A PDZ domain sets a binder a mixed chemical problem: the exposed edge of a strand offers backbone hydrogen bonds, a hydrophobic groove runs beside it, and charged side chains line the rim. The target here is a PDZ domain of human tight junction protein 1. All structures are predicted, and the binding outcomes are computed from them rather than measured.

Target sequence: SMKLVKFRKGDSVGLRLAGGNDVGIFVAGVLEDSPAAKEGLEEGDQILRVNNVDFTNIIREEAVLFLLDLPKGEEVTILAQK

Starting binder: DKVTVTGVDVTANGKTKSRTVDEEFESLPAALFNFIFEYDDEGAGVGTYTITVKYKDSNGEDRSAEIVIVPEI

Co-folded model of the target and the binder:
Amino acid sequence: SMKLVKFRKGDSVGLRLAGGNDVGIFVAGVLEDSPAAKEGLEEGDQILRVNNVDFTNIIREEAVLFLLDLPKGEEVTILAQK
Amino acid sequence: DKVTVTGVDVTANGKTKSRTVDEEFESLPAALFNFIFEYDDEGAGVGTYTITVKYKDSNGEDRSAEIVIVPEI
């Protein structure tokens, strides 16, 4: 099933990512009590899209940089699949 | 699509540990997360590490997948 999660970026997005070429981008960890955790993002979810960026065809390095480069306070919308 | 994992390499701090496995999973992501959680407790949770999974796909073909786990962002 799919989840749509929205929150504002703090000092970080509060996620550990796992991913590789042709594997996809997955949530390996979510910071306890973070906005992402409160909105229901969980370990093992595959990230399909962040804002308007397709995370099913992005390489891991670019996914990390995209999330790191988001300004603090910016709304983050994540489409994930459990 | 089911996969059968036949080997796993874990690389951290320039060192690689390898082992032979014979275990079927319901999907490649399921296999990857199984081995991520197996290795996470060795302090790798604060650093970057790479897991390479060697597997047979649903057609019986030998394949490999590399997944990198990074520090919290």

The starting binder, our initial lead, lays its fourth strand and tail along the groove. Its V68, V70 and I73 pair backbone to backbone with the target's G19, L17, L15 and V13, and the terminal I73 side chain nestles among target L17, V64, L67 and L68. Alongside, the binder's helix covers target V23, F26, E43 and G44.

The first candidate carries I69→F, and its predicted effect is to weaken binding. The isoleucine, on the binder's fourth strand, rests against target A18. With phenylalanine the complex cannot be placed reliably, so there are no new contacts to read, though the ring may simply be too large here.

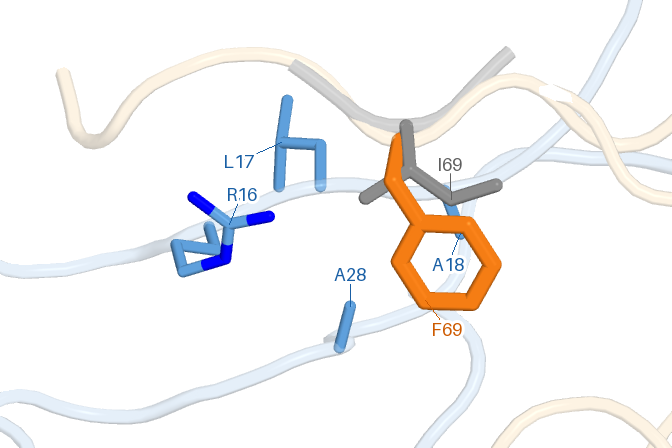
I69→F beside target R16, L17, A18 and A28, with the old side chain in gray, the new one in orange and target residues in blue. Throughout, dashed lines are the polar contacts of just the one model drawn; the discussion ignores those that don't recur across predictions.

Our model estimates that F33→W, on the binder's helix, leaves binding about the same. Phenylalanine lies against target F26 and G44, while tryptophan keeps G44 and exchanges F26 for V27 and A28. It looks like an even trade, and the edit is set aside.

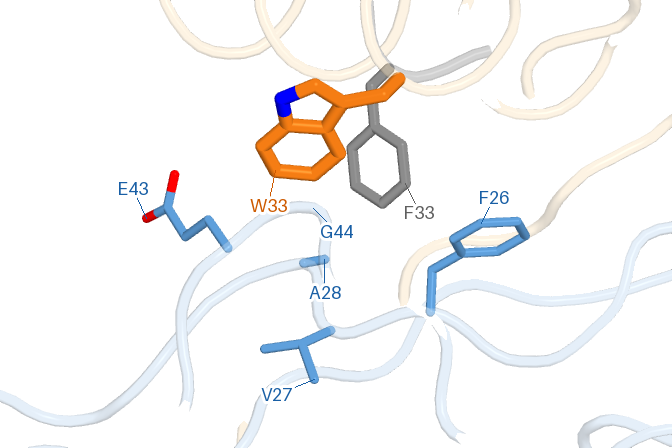
F33→W with target F26, V27, A28, E43 and G44.

For A44→R, in a binder loop, predicted affinity shows no real departure from the current lead. Alanine only grazes target R16, whereas arginine forms a salt bridge with target E43. Binder F37 also picks up target G44, but binder D40 and G45 let go of target R16, and binder F33 leaves target F26. The gains and losses plausibly cancel.

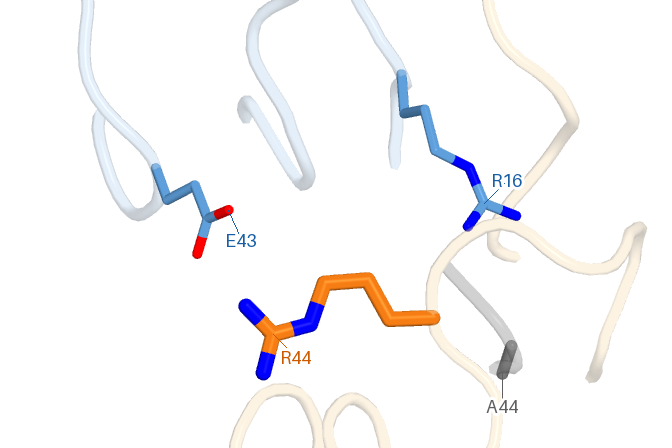
A44→R with target R16 and E43, the old binder superposed on the new pose.

The V68→Q candidate is expected to lose affinity for the target. This strand valine bonds through its backbone to target G19 and leans on target R60. Glutamine yields no trustworthy pose in this binder, so the contacts cannot tell us why.

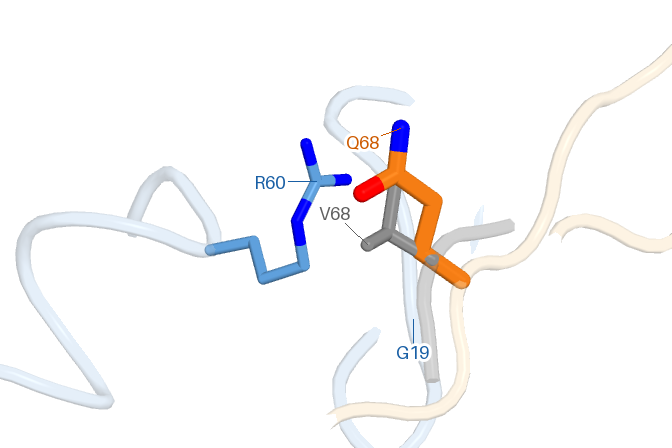
V68→Q with target G19 and R60.

For this binder, D40→K is predicted to be neutral. Reversing the charge at this helix position swaps a salt bridge to target R16 for one to target E43. Binder V46 and I69 now engage R16, while binder G45 releases it and binder F37 comes off E43. Either charge finds a partner, with no apparent advantage, and the starting design remains the lead.

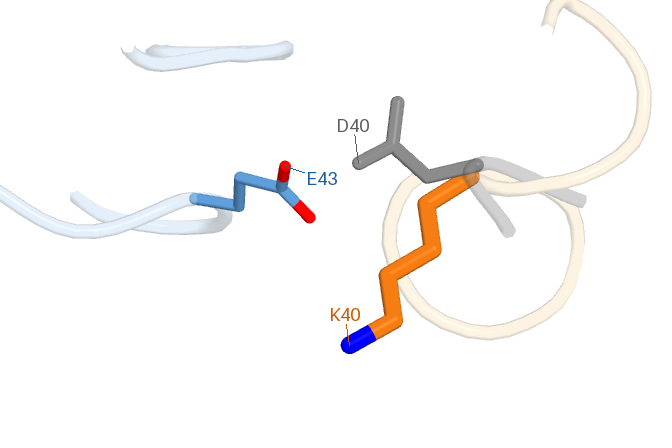
D40→K with target E43, the old binder superposed on the new pose.

What I69→V does to predicted binding is strengthen it greatly. Where isoleucine presses on target A18, valine, one carbon smaller, only brushes target R16, L17, A18 and A28, and binder V70 loses a backbone hydrogen bond to R16. Lighter contact does not itself explain the gain. Taken with the phenylalanine result, it suggests a tight space where a compact, strand-favoring residue seats more easily. This candidate becomes the current lead.

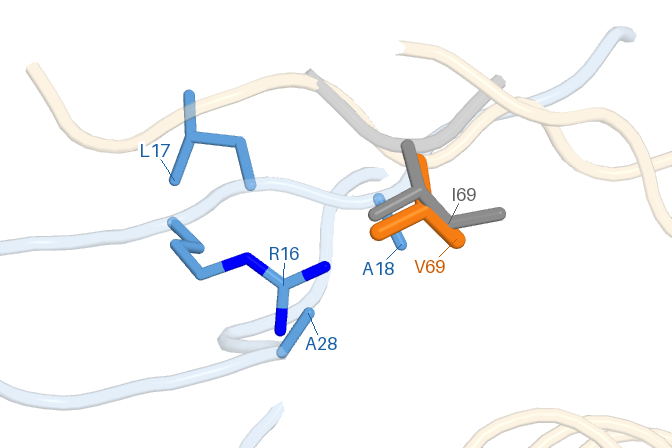
I69→V with target R16, L17, A18 and A28.

The model estimates that E72→A, in the binder's tail, sharply diminishes binding. Glutamate lies across target G14 and L31; alanine loses both and hardly reaches target L15 and R16. Binder F37 gains target A28 and binder V70 recovers its bond to R16, without making up the difference. Since the glutamate's contacts are packing contacts, the likely cost is the surface left uncovered.

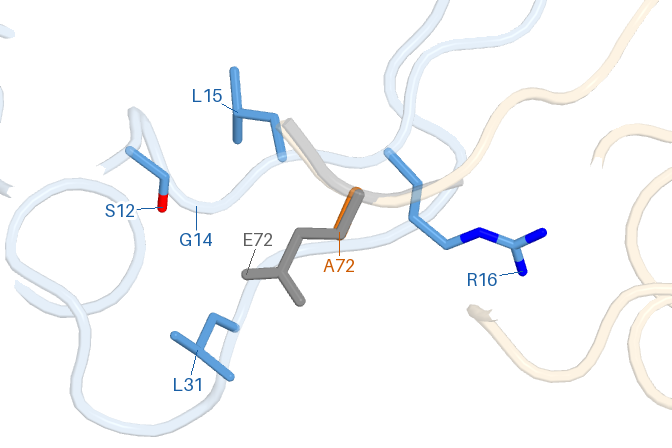
E72→A with target S12, G14, L15, R16 and L31.

With F37→L, computed affinity falls far below that of the current lead. Both side chains reach from the helix to target E43, but their neighbors rearrange. Binder I36 gains target A28, binder F33 loses target F26, and binder D40 ends up near the similarly charged E43. The aromatic ring may help hold the helix in a position that leucine cannot maintain, and phenylalanine stays.

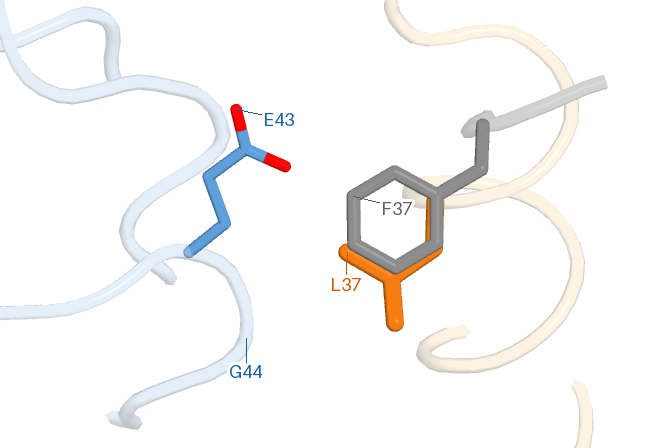
F37→L with target E43 and G44.

The F33→S candidate is predicted to gain a great deal of affinity. In the current lead, the ring spreads over target F26, V27, A28 and G44. Serine replaces that packing with a hydrogen bond to the G44 backbone. Binder L32 and I36 now reach target F26, and I36 also meets target A18. Against this, binder F37, D40 and V70 lose contacts with target E43, R16 and R60, respectively. As tryptophan brings no benefit, a reasonable reading is that a small polar residue satisfies the target backbone while letting its neighbors settle in. The edit joins I69→V in the lead.

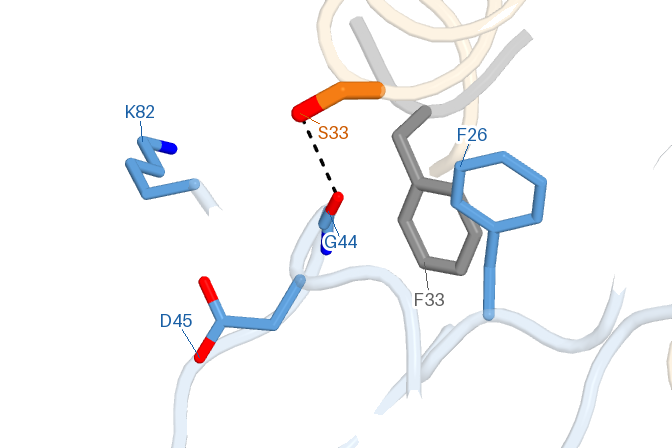
F33→S with target F26, G44, D45 and K82, the old binder superposed on the new pose.

In this binder, I36→F severely hinders modelled binding. Isoleucine, on the helix, fits against target A18, F26 and A28, and phenylalanine adds target V27 and G44. Binder F37 and V69 gain packing too, but backbone hydrogen bonds disappear between binder E38 and target A28, and between binder V46 and target R16. The ring probably wedges the helix out of place even as it touches more of the target.

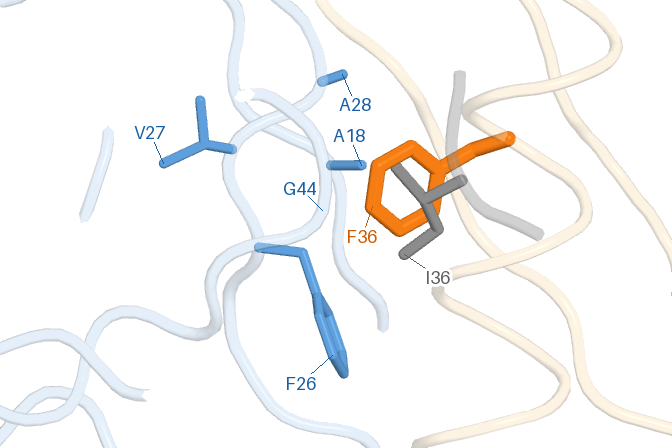
I36→F with target A18, F26, V27, A28 and G44.

The predicted effect of V70→W is to weaken binding greatly. Valine, in the binder's tail, sits against target L17 in the groove. Tryptophan preserves the backbone bond to L17, but its side chain lies instead on R60 and V64 of the target's helix. The backbone bonds from binder E38 and V46 are again lost, and binder D40 moves against target E43. The indole seems too large for the place that valine fills, and the lead is unchanged.

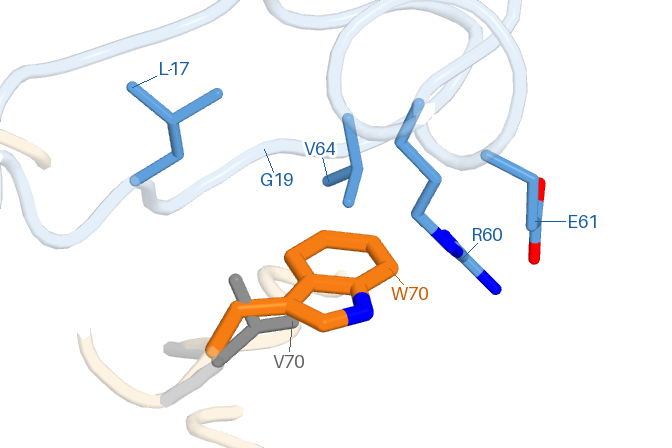
V70→W with target L17, G19, R60, E61 and V64.

Our model estimates that D40→A boosts binding. In the current lead this aspartate no longer has a steady partner, whereas alanine rests on target E43. Binder S33 and F37 gain packing on target F26 and E43, respectively, while binder V69 loses target R16. Binder E38 gives up both its bond to target A28 and its closeness to E43, although binder D41 now approaches that acid. Lysine's neutral result, albeit in an earlier background, suggests that being small and uncharged matters more than simply shedding the negative charge. The edit is carried forward.

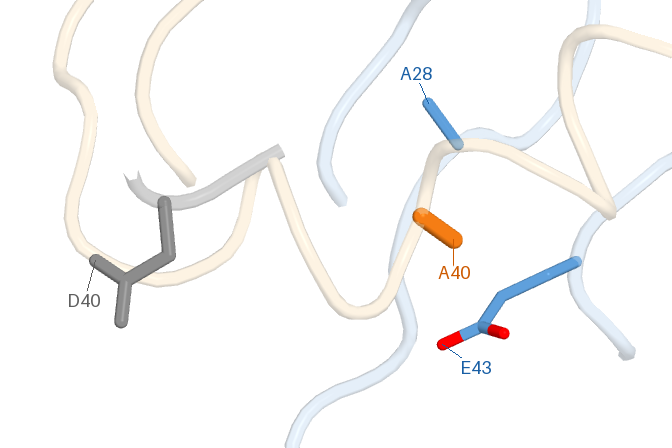
D40→A with target A28 and E43, the old binder superposed on the new pose.

For E72→I, predicted affinity is level with the current lead. Glutamate covers target G14, L15 and L31, and isoleucine covers these along with R16, while binder I73 loses its packing on target V13. Set beside the alanine result, this argues that the position needs bulk more than charge. The lead keeps its glutamate.

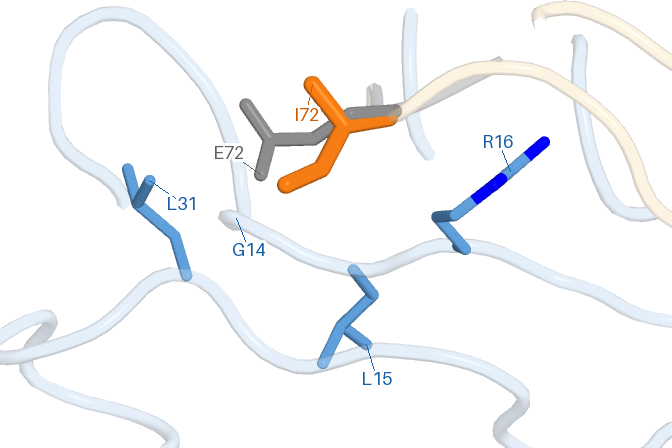
E72→I with target G14, L15, R16 and L31.

The V68→E candidate is expected to keep roughly the affinity of the current lead. Glutamate retains the backbone bond to target G19 and the packing on target R60, and adds a salt bridge to that arginine. The ion pair may do little more than repay the cost of taking water from both charges. Valine stays.

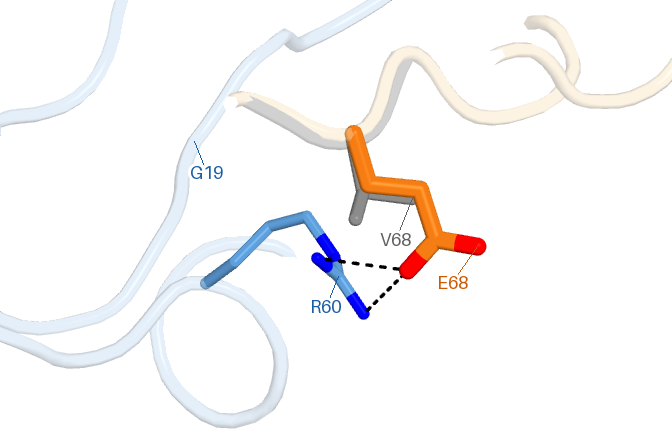
V68→E with target G19 and R60.

For this binder, E66→L is computed to be neutral. Glutamate and leucine alike only skim target G19, G20 and V23 from the fourth strand. The position appears too peripheral for the change in chemistry to matter, and the edit is not kept.

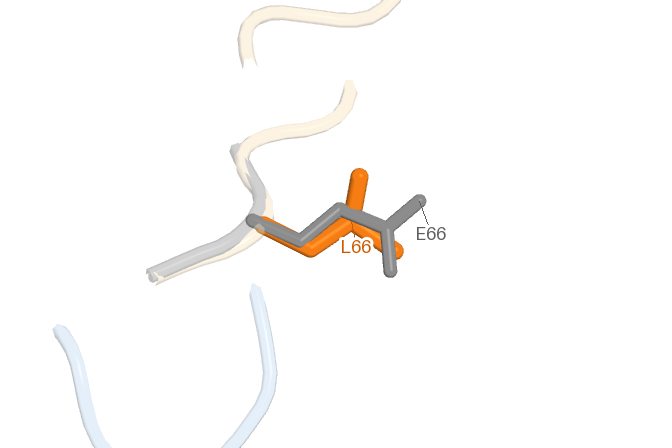
E66→L, with no target residue near enough to be drawn.

What V68→Q does to the current lead's predicted binding is leave it about as it is. Glutamine keeps valine's contacts with target G19 and R60 and adds a hydrogen bond to R60. As with glutamate, the extra polar contact brings no clear gain, and valine is retained. The same edit does worse in the starting design, so perhaps an interface that is better seated elsewhere tolerates it more readily.

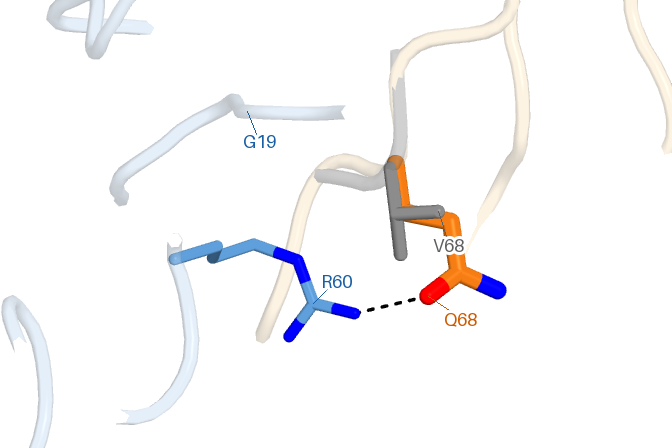
V68→Q with target G19 and R60.

The best design overall combines I69→V, F33→S and D40→A. It is predicted to bind far better than the start, and its interface is modelled with confidence.

Final binder: DKVTVTGVDVTANGKTKSRTVDEEFESLPAALSNFIFEYADEGAGVGTYTITVKYKDSNGEDRSAEIVVVPEI

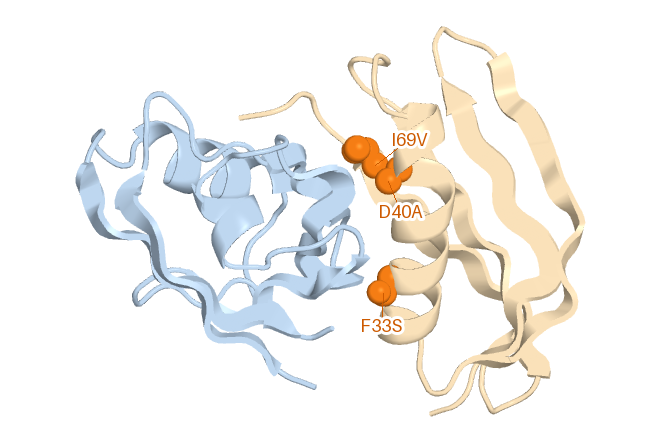
The final complex, with the target in pale blue, the binder in pale orange and the side chains that differ from the start as orange spheres.

What the predictions favor for this target is a strand and tail paired with its backbone at V13, L15, L17 and G19, ending in a hydrophobic residue such as binder I73, which is never varied here. Along that stretch of the binder, they prefer compact valines at 69 and 70, and a side chain at 72 large enough to cover target G14 and L31, whether charged or not. Positions 66 and 68 are more forgiving in the improved binder, and added polar contacts to target R60 earn little.

On the binder's helix, the predictions favor a small hydrogen-bonding residue at 33, with L32 and I36 lying on target F26, phenylalanine at 37, and a small uncharged residue at 40 beside target E43. They argue against aromatic bulk at binder positions 36, 69 and 70, against trimming 72 to alanine, and against replacing the ring at 37 with leucine.